# Fitting a nanobody to a charged helical surface

How does a binder grip a surface where acidic and basic side chains sit among exposed leucines? Burying a leucine is usually favorable, but covering the charge beside it costs hydration unless a polar partner takes the place of water. That is the problem on this largely helical site of a bacterial polymerase nucleotidyl transferase domain-containing protein.

Target sequence: MAQEAGTTPTLAVVLGRLRAHAGELRARGIASLSVFGSVARGDARPGSDVDLLADLDPAAHLSLVGLSSLRAELSDLLGAPADLVERGALRPGVREAAEREAVRAW

Starting nanobody: QVQLQESGGGSVQAGGSLKLSCAASGRTDSIYYMGWFRQAPGQDREFVATISRYGRTKYADSVKGRFTISRDNAKNTGYLQMNSLKPEDTAVYYCAASLRALPTSGGEYDYWGQGTQVTVSS

The two are predicted to dock like this:
């Protein structure tokens, strides 16, 4: 059971928070960031994850530990579980579906 | 450029309650986290609770269910309601503030108050 259950993440709130902290997030190696999934479609429910599609700066050399920390920090920032995925890590069909509905934060 | 001043400390018997306040001044519109830490004699300073600009809270396991952190962004003031106090809660309590949502170099709080004493007697 998620600790943050009860609040529905909305696209406007998610984008607003991501953009407000874009400098910090880019400094951590996130070159681009988009919202997809139920939040982007407008059908998120209380407790929904926030699906985030990212291009990572190759020079940042983010480790698995670094990515795990970043997901936890994004979840705290957004007030909902964040599912951060790198564009290149998705299967092509899944990537195309995500890209069709994605809304860019930057 | 942020100054923090705690108030509300004092002495209370076990089972009692106290409410601490932390007034912030200076560039307070930039404060993301307001937190409380405590230090008992001979011990390291320990985390108690924190609250983000957006109201997300975290608590140390030792205080969950007894302490409640809150903040009033309009008044630039944070609060720590401490209920069901125990002698082991005796410590100097420090207010702290961070301007960053994402920690760097270990997630340290940049600004600290001078501390307020809380004493809980049996």
């Amino acid at each position: 059971m998620a600790q943050e259950a009860g609040t529905t993440p909305t696209l406007a709130v998610v984008l607003g928070r991501l953009r407000a902290h874009a400098g910090e997030l880019r400094a951590r190696g996130i070159a681009s960031l988009s919202v997809f999934g139920s939040v982007a479609r407008g059908d998120a429910r209380p407790g929904s994850d926030v699906d985030l599609l990212a291009d990572l700066d190759p020079a940042a050399h983010l480790s698995l530990v670094g990515l795990s920390s970043l997901r936890a920090e994004l979840s705290d920032l957004l007030g909902a579980p964040a599912d951060l995925v790198e564009r290149g890590a998705l299967r092509p069909g899944v990537r195309e579906a995500a890209e069709r509905e994605a809304v860019r934060a930057w | 450029q942020v100054q923090l001043q705690e108030s509300g400390g004092g002495s209370v018997q076990a089972g009692g309650s106290l409410k601490l306040s932390c007034a912030a001044s200076g560039r307070t519109d930039s404060i993301y986290y307001m937190g409380w830490f405590r230090q008992a004699p001979g011990q390291d300073r320990e985390f108690v609770a924190t609250i983000s600009r957006y109201g997300r809270t975290k608590y140390a396991d030792s205080v969950k269910g007894r302490f409640t952190i809150s903040r009033d962004n309009a008044k630039n003031t944070g609060y720590l309601q401490m209920n069901s106090l125990k002698p082991e809660d005796t410590a100097v309590y420090y207010c702290a503030a961070s301007l960053r949502a994402l920690p760097t170099s270990g997630g340290e709080y940049d600004y600290w108050g001078q501390g307020t004493q809380v004493t809980v007697s049996s």

Numbering is sequential along each chain, not an antibody scheme. All structures and changes in binding here are predictions, not measurements.

At the start, the nanobody's Tyr32 in CDR1 rests against target His21 and Leu77. In CDR2, Tyr54 reaches target Arg17 and His21, while Arg56 and Lys58 form salt bridges with target Asp76. CDR3 lies along target His21, Glu24, Leu25 and Glu73. Every replacement below is in the nanobody.

## Round 1

Histidine in place of Tyr54, tyrosine in place of Arg100, and valine in place of both Ala101 and Leu102 give a poorer predicted binder. Ala101 and Leu102 originally hydrogen-bond through their backbone to target Glu24. Valine branches close to the backbone and might disturb that arrangement, but the variant has no reliable pose to check.

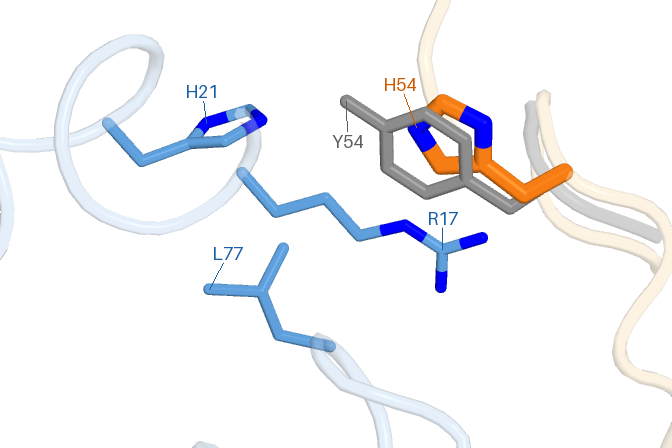
Histidine in place of Tyr54, overlaid on the earlier pose near target Arg17, His21 and Leu77, with the old side chain gray, the new one orange and target residues blue. Throughout, dashed lines are the polar contacts of just the one model drawn; the description keeps to bonds found in a majority of the models.

## Round 2

With tryptophan in place of Tyr54 and valine in place of Leu102, the modelled interaction gets weaker. Tryptophan lacks the hydroxyl with which Tyr54 can bond to target His21, and valine has less reach toward target Leu25. Either could matter, and the docking is uncertain.

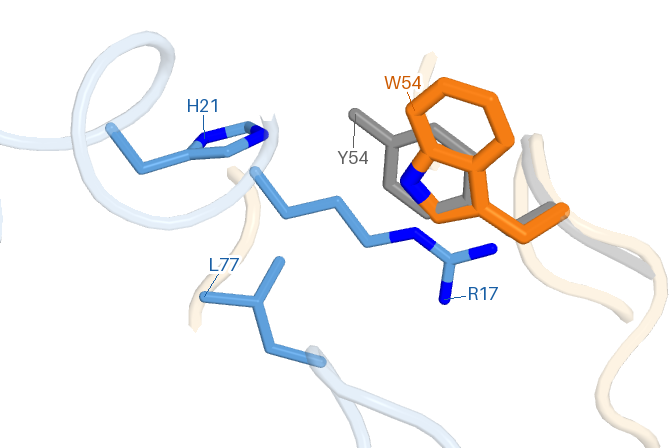
Tryptophan in place of Tyr54, overlaid on the earlier pose near target Arg17, His21 and Leu77.

## Round 3

Histidine in place of Arg53, valine in place of Tyr54, proline in place of Ala101 and phenylalanine in place of Pro103 are together predicted to be harmful. The ring lying on target Arg17 disappears, as does the proline against target Glu73. No dependable pose emerges to separate these effects.

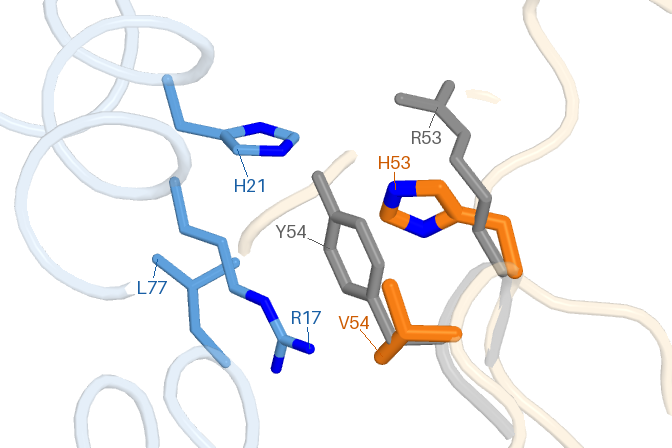
Valine in place of Tyr54 and histidine in place of Arg53, overlaid on the earlier pose near target Arg17, His21 and Leu77.

## Round 4

Phenylalanine in place of Tyr32 with proline in place of Ala101 is inferior by the score. Proline has no backbone NH, so it cannot donate a hydrogen bond to target Glu24. That may matter in this pose, though the model cannot place the variant confidently.

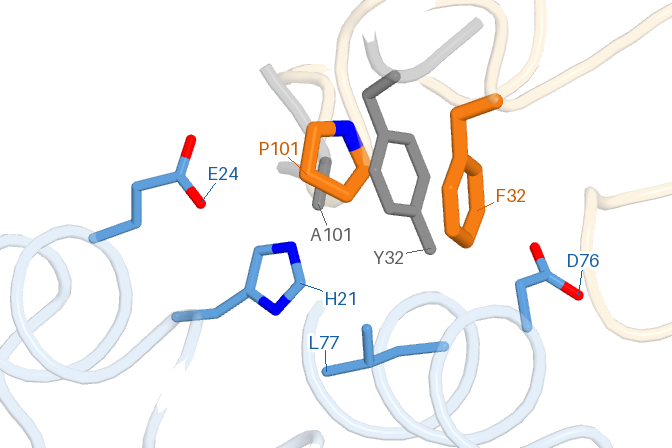
Proline in place of Ala101 and phenylalanine in place of Tyr32, with target His21, Glu24, Asp76 and Leu77.

## Round 5

Asparagine in place of both Tyr32 and Arg53 makes the nanobody less likely to bind, by the model. Arg53 only grazes target His21, whereas Tyr32 covers both His21 and Leu77. A small amide is plausibly a poor substitute for that ring, but no convincing complex shows it.

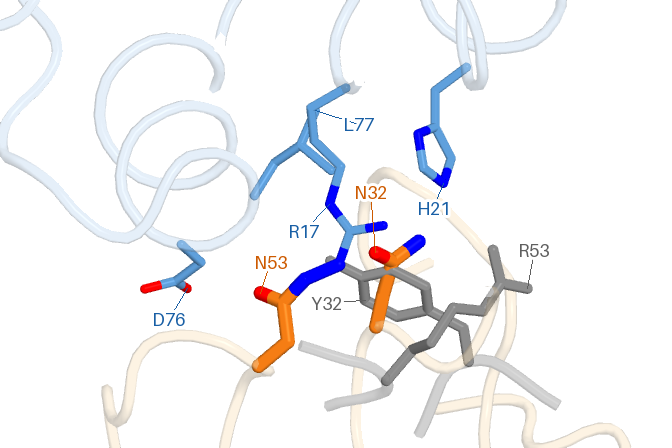
Asparagine in place of Tyr32 and Arg53, with target Arg17, His21, Asp76 and Leu77.

## Round 6

Valine in place of Tyr32 and tryptophan in place of Leu102 yield a poorer predicted binder. One side chain shrinks beside target Leu77 while the other swells beside target Leu25 and Glu73. The pose is unresolved, so a gap or crowding is only a guess.

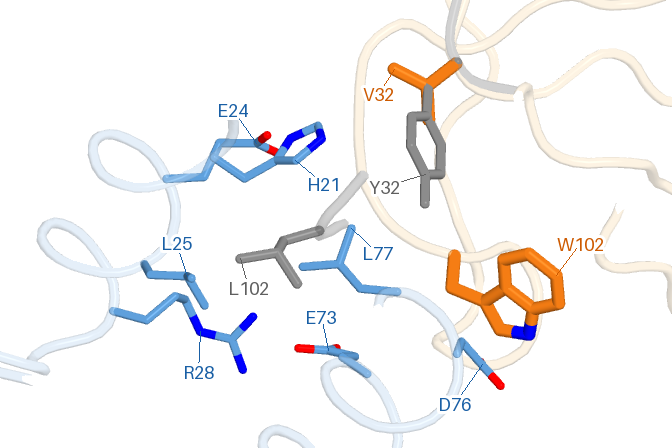
Tryptophan in place of Leu102 and valine in place of Tyr32, overlaid on the earlier pose near target His21, Leu25, Glu73 and Leu77.

## Round 7

Valine in place of Tyr32 with threonine in place of Ala101 is predicted to be harmful. Both original residues touch target His21, and their short, branched substitutes may fit it less well. Again no trustworthy pose results, and the starting design remains the running best.

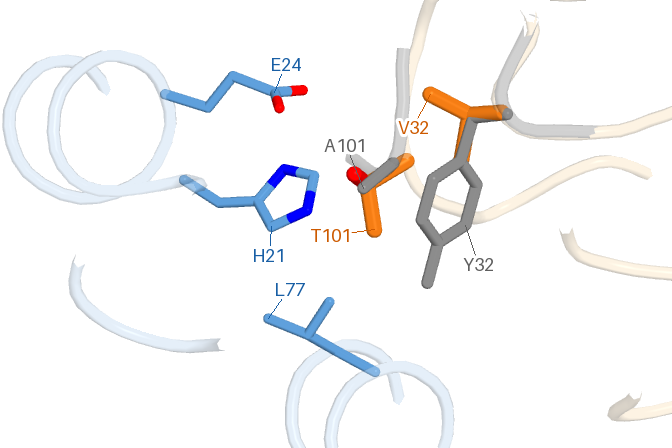
Threonine in place of Ala101 and valine in place of Tyr32, overlaid on the earlier pose near target His21, Glu24 and Leu77.

## Round 8

With alanine in place of Ser52 and serine in place of Thr104, the modelled interaction gets much stronger. Neither original residue has a consistent target contact. Now Ala52 sits against target Asp76, while Ser104 hydrogen-bonds to target Arg28 and, through its backbone, to Glu73.

The nanobody also shifts. Its Tyr33 now leans on and hydrogen-bonds to target Asp76, and Tyr32 gives up target Leu77 while taking over from Tyr54 as the hydrogen-bond partner of His21. Arg56 loses its bond to the Asp76 backbone but keeps the salt bridge.

Removing a hydroxyl at 52 and a methyl at 104 may allow a closer fit, although neither replacement can be credited alone. Both carry forward in the new running best.

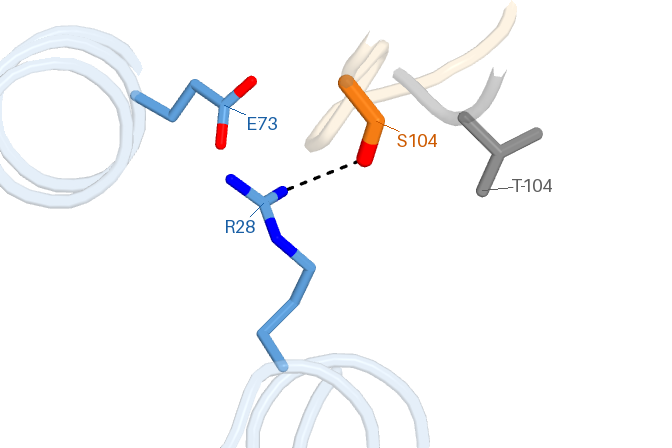
Serine in place of Thr104, with target Arg28 and Glu73.

## Round 9

Asparagine in place of Tyr32, serine in place of Ala52, alanine in place of Arg56 and proline in place of Ala101 give a far poorer predicted binder. The ring on target His21 and the arginine pairing with target Asp76 both go. Losing two anchors could explain why no credible pose remains.

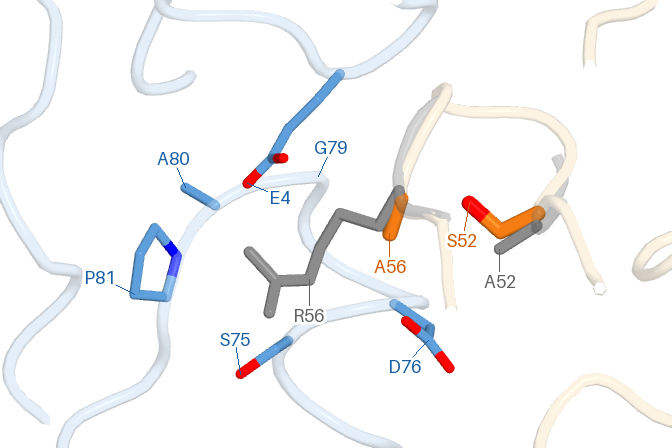
Alanine in place of Arg56 and serine in place of Ala52, overlaid on the earlier pose near target Ser75, Asp76 and Gly79.

## Round 10

Phenylalanine in place of Tyr32 and proline in place of Ala101, now applied to the new running best, are inferior by the score. The pose moves: Phe32, unable to hydrogen-bond to target His21, settles against Asp76 and Leu77. Pro101 presses on His21, which Ala101 only brushed, and Ser104 loses its backbone bond to target Glu73. The new packing apparently fails to repay the lost polar contacts.

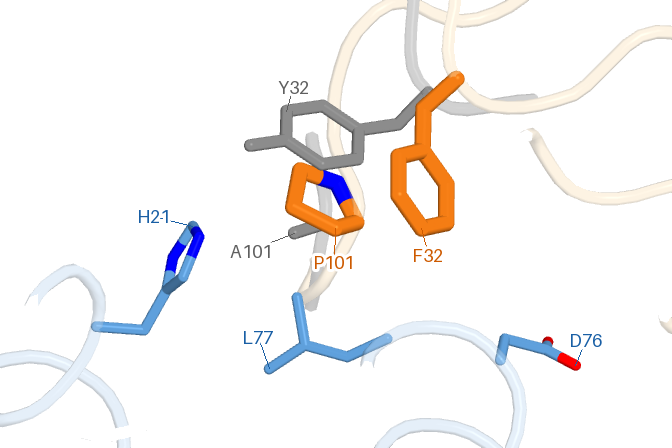
Phenylalanine in place of Tyr32 and proline in place of Ala101, with target His21, Asp76 and Leu77.

## Round 11

Proline in place of Ala101 with isoleucine in place of Pro103 makes binding much less likely, by the model. This moves a backbone restraint along CDR3 and removes the ring touching target Glu73. The loop may change shape, but the docking is too uncertain to tell.

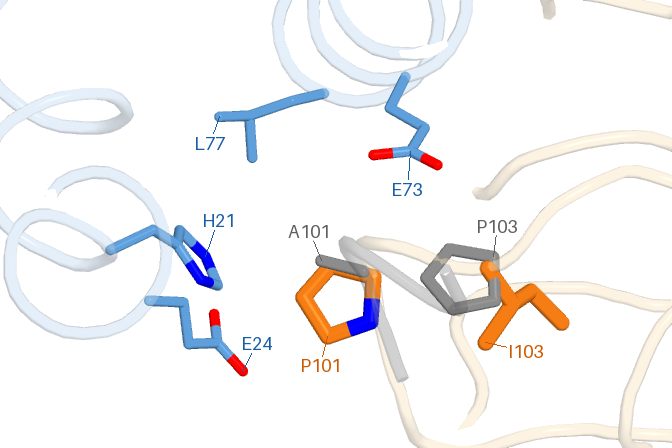
Proline in place of Ala101 and isoleucine in place of Pro103, with target His21, Glu24, Glu73 and Leu77.

## Round 12

Serine in place of Ala52, phenylalanine in place of Pro103, isoleucine in place of Ser104 and serine in place of Gly106 are predicted to be very harmful. Isoleucine offers target Arg28 no hydroxyl, and both replacements from round 8 are gone. With no reliable pose, the blame cannot be divided.

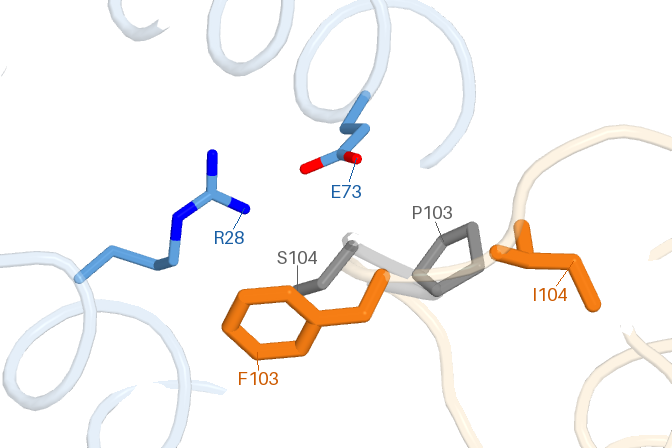
Phenylalanine in place of Pro103 and isoleucine in place of Ser104, with target Arg28 and Glu73.

## Round 13

With isoleucine in place of Gly55 and serine in place of Thr57, the modelled interaction gets much weaker and the pose becomes uncertain. The original residues merely skim the target's N-terminus around Glu4, so their contacts do not explain this. Perhaps the CDR2 turn needs a backbone shape that glycine adopts easily.

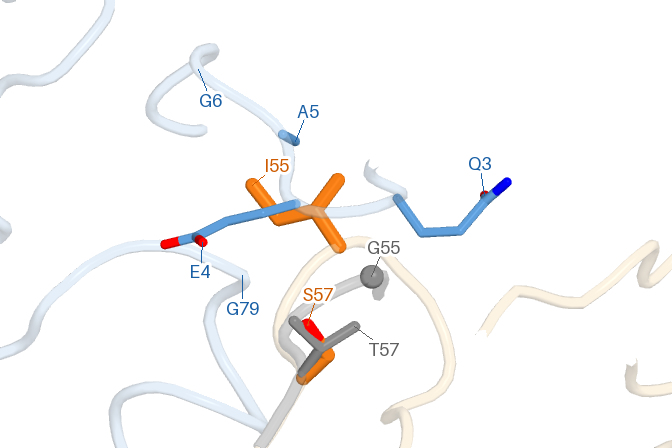
Isoleucine in place of Gly55 and serine in place of Thr57, overlaid on the earlier pose near target Gln3, Glu4 and Gly79.

## Round 14

Serine in place of both Asp29 and Ala101, alanine in place of Arg56 and phenylalanine in place of Pro103 are far inferior by the score. As in round 9, the Arg56 salt bridge to target Asp76 is removed and the model finds no secure placement. That implicates the arginine without isolating it.

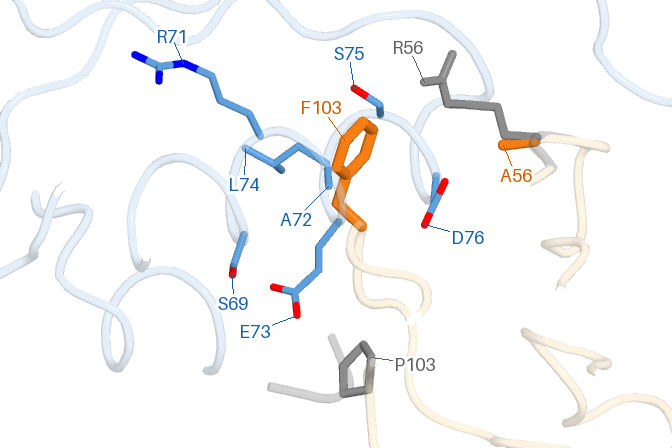
Alanine in place of Arg56 and phenylalanine in place of Pro103, overlaid on the earlier pose near target Glu73, Ser75 and Asp76.

## Round 15

Aspartate in place of both Tyr32 and Ala101, leucine in place of Ile51 and proline in place of Ala52 produce a far poorer predicted binder. The new carboxylates would face a patch bordered by target Glu24, Glu73 and Asp76. Repulsion is plausible, as is distortion of CDR2 by proline, but there is no firm pose to inspect.

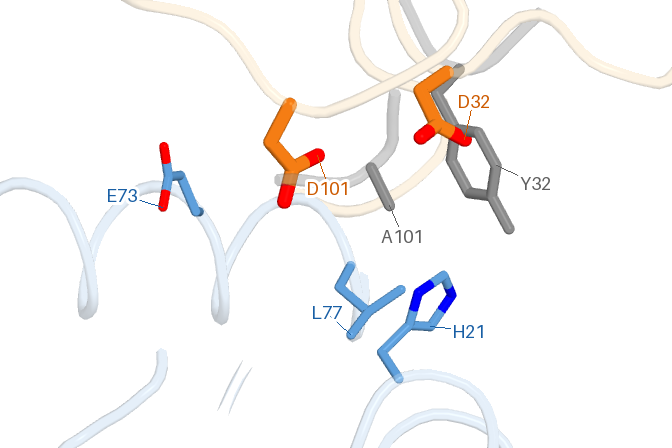
Aspartate in place of Ala101 and Tyr32, overlaid on the earlier pose near target His21, Glu73 and Leu77.

## Round 16

Phenylalanine in place of Tyr32, proline in place of Ala101, isoleucine in place of Pro103 and leucine in place of Gly106 are together superior by the score. In a shifted pose, Phe32 trades target His21 for Asp76 and Leu77, while Pro101 covers His21 and Leu77. The nanobody's Leu102 gains packing against His21 and a backbone hydrogen bond to target Arg28. Ser104 loses its backbone bond to target Glu73.

Compared with round 10, the only additions are Ile103, which hardly reaches Glu73, and Leu106, which has no lasting target contact. They probably act indirectly through the shape of CDR3. All four replacements are kept.

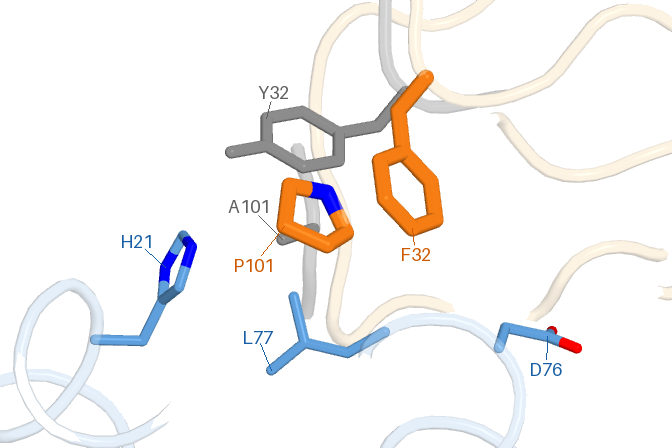
Phenylalanine in place of Tyr32 and proline in place of Ala101, with target His21, Asp76 and Leu77.

## What this target wants

The round 16 design is the best overall, a far better predicted binder than the start, with a confidently modelled interface.

Final nanobody: QVQLQESGGGSVQAGGSLKLSCAASGRTDSIFYMGWFRQAPGQDREFVATIARYGRTKYADSVKGRFTISRDNAKNTGYLQMNSLKPEDTAVYYCAASLRPLISSLGEYDYWGQGTQVTVSS

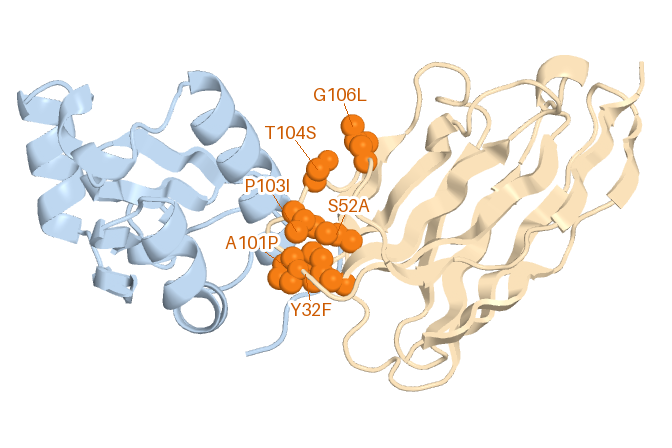
The whole final complex, with the target pale blue, the nanobody pale orange and side chains that differ from the start as orange spheres.

The predictions favor surrounding target Asp76 with a positive charge from Arg56, a hydrogen bond from Tyr33 and close packing from a small Ala52. They favor nonpolar cover for target His21, Leu25 and Leu77, shared among Phe32, Pro101 and Leu102, with the ring of Tyr54 on Arg17 and Leu77. Target Arg28 suits a hydrogen-bond acceptor from CDR3, such as the Leu102 backbone or a small polar Ser104.

Variants that lose the ring at 32, introduce acids beside the acidic patch, or replace Tyr54, Gly55, Arg56 or Leu102 are all disfavored, though each carries other replacements too. Context matters as well: Phe32 and Pro101 are predicted to help only alongside Ile103 and Leu106, so treat those four as a set.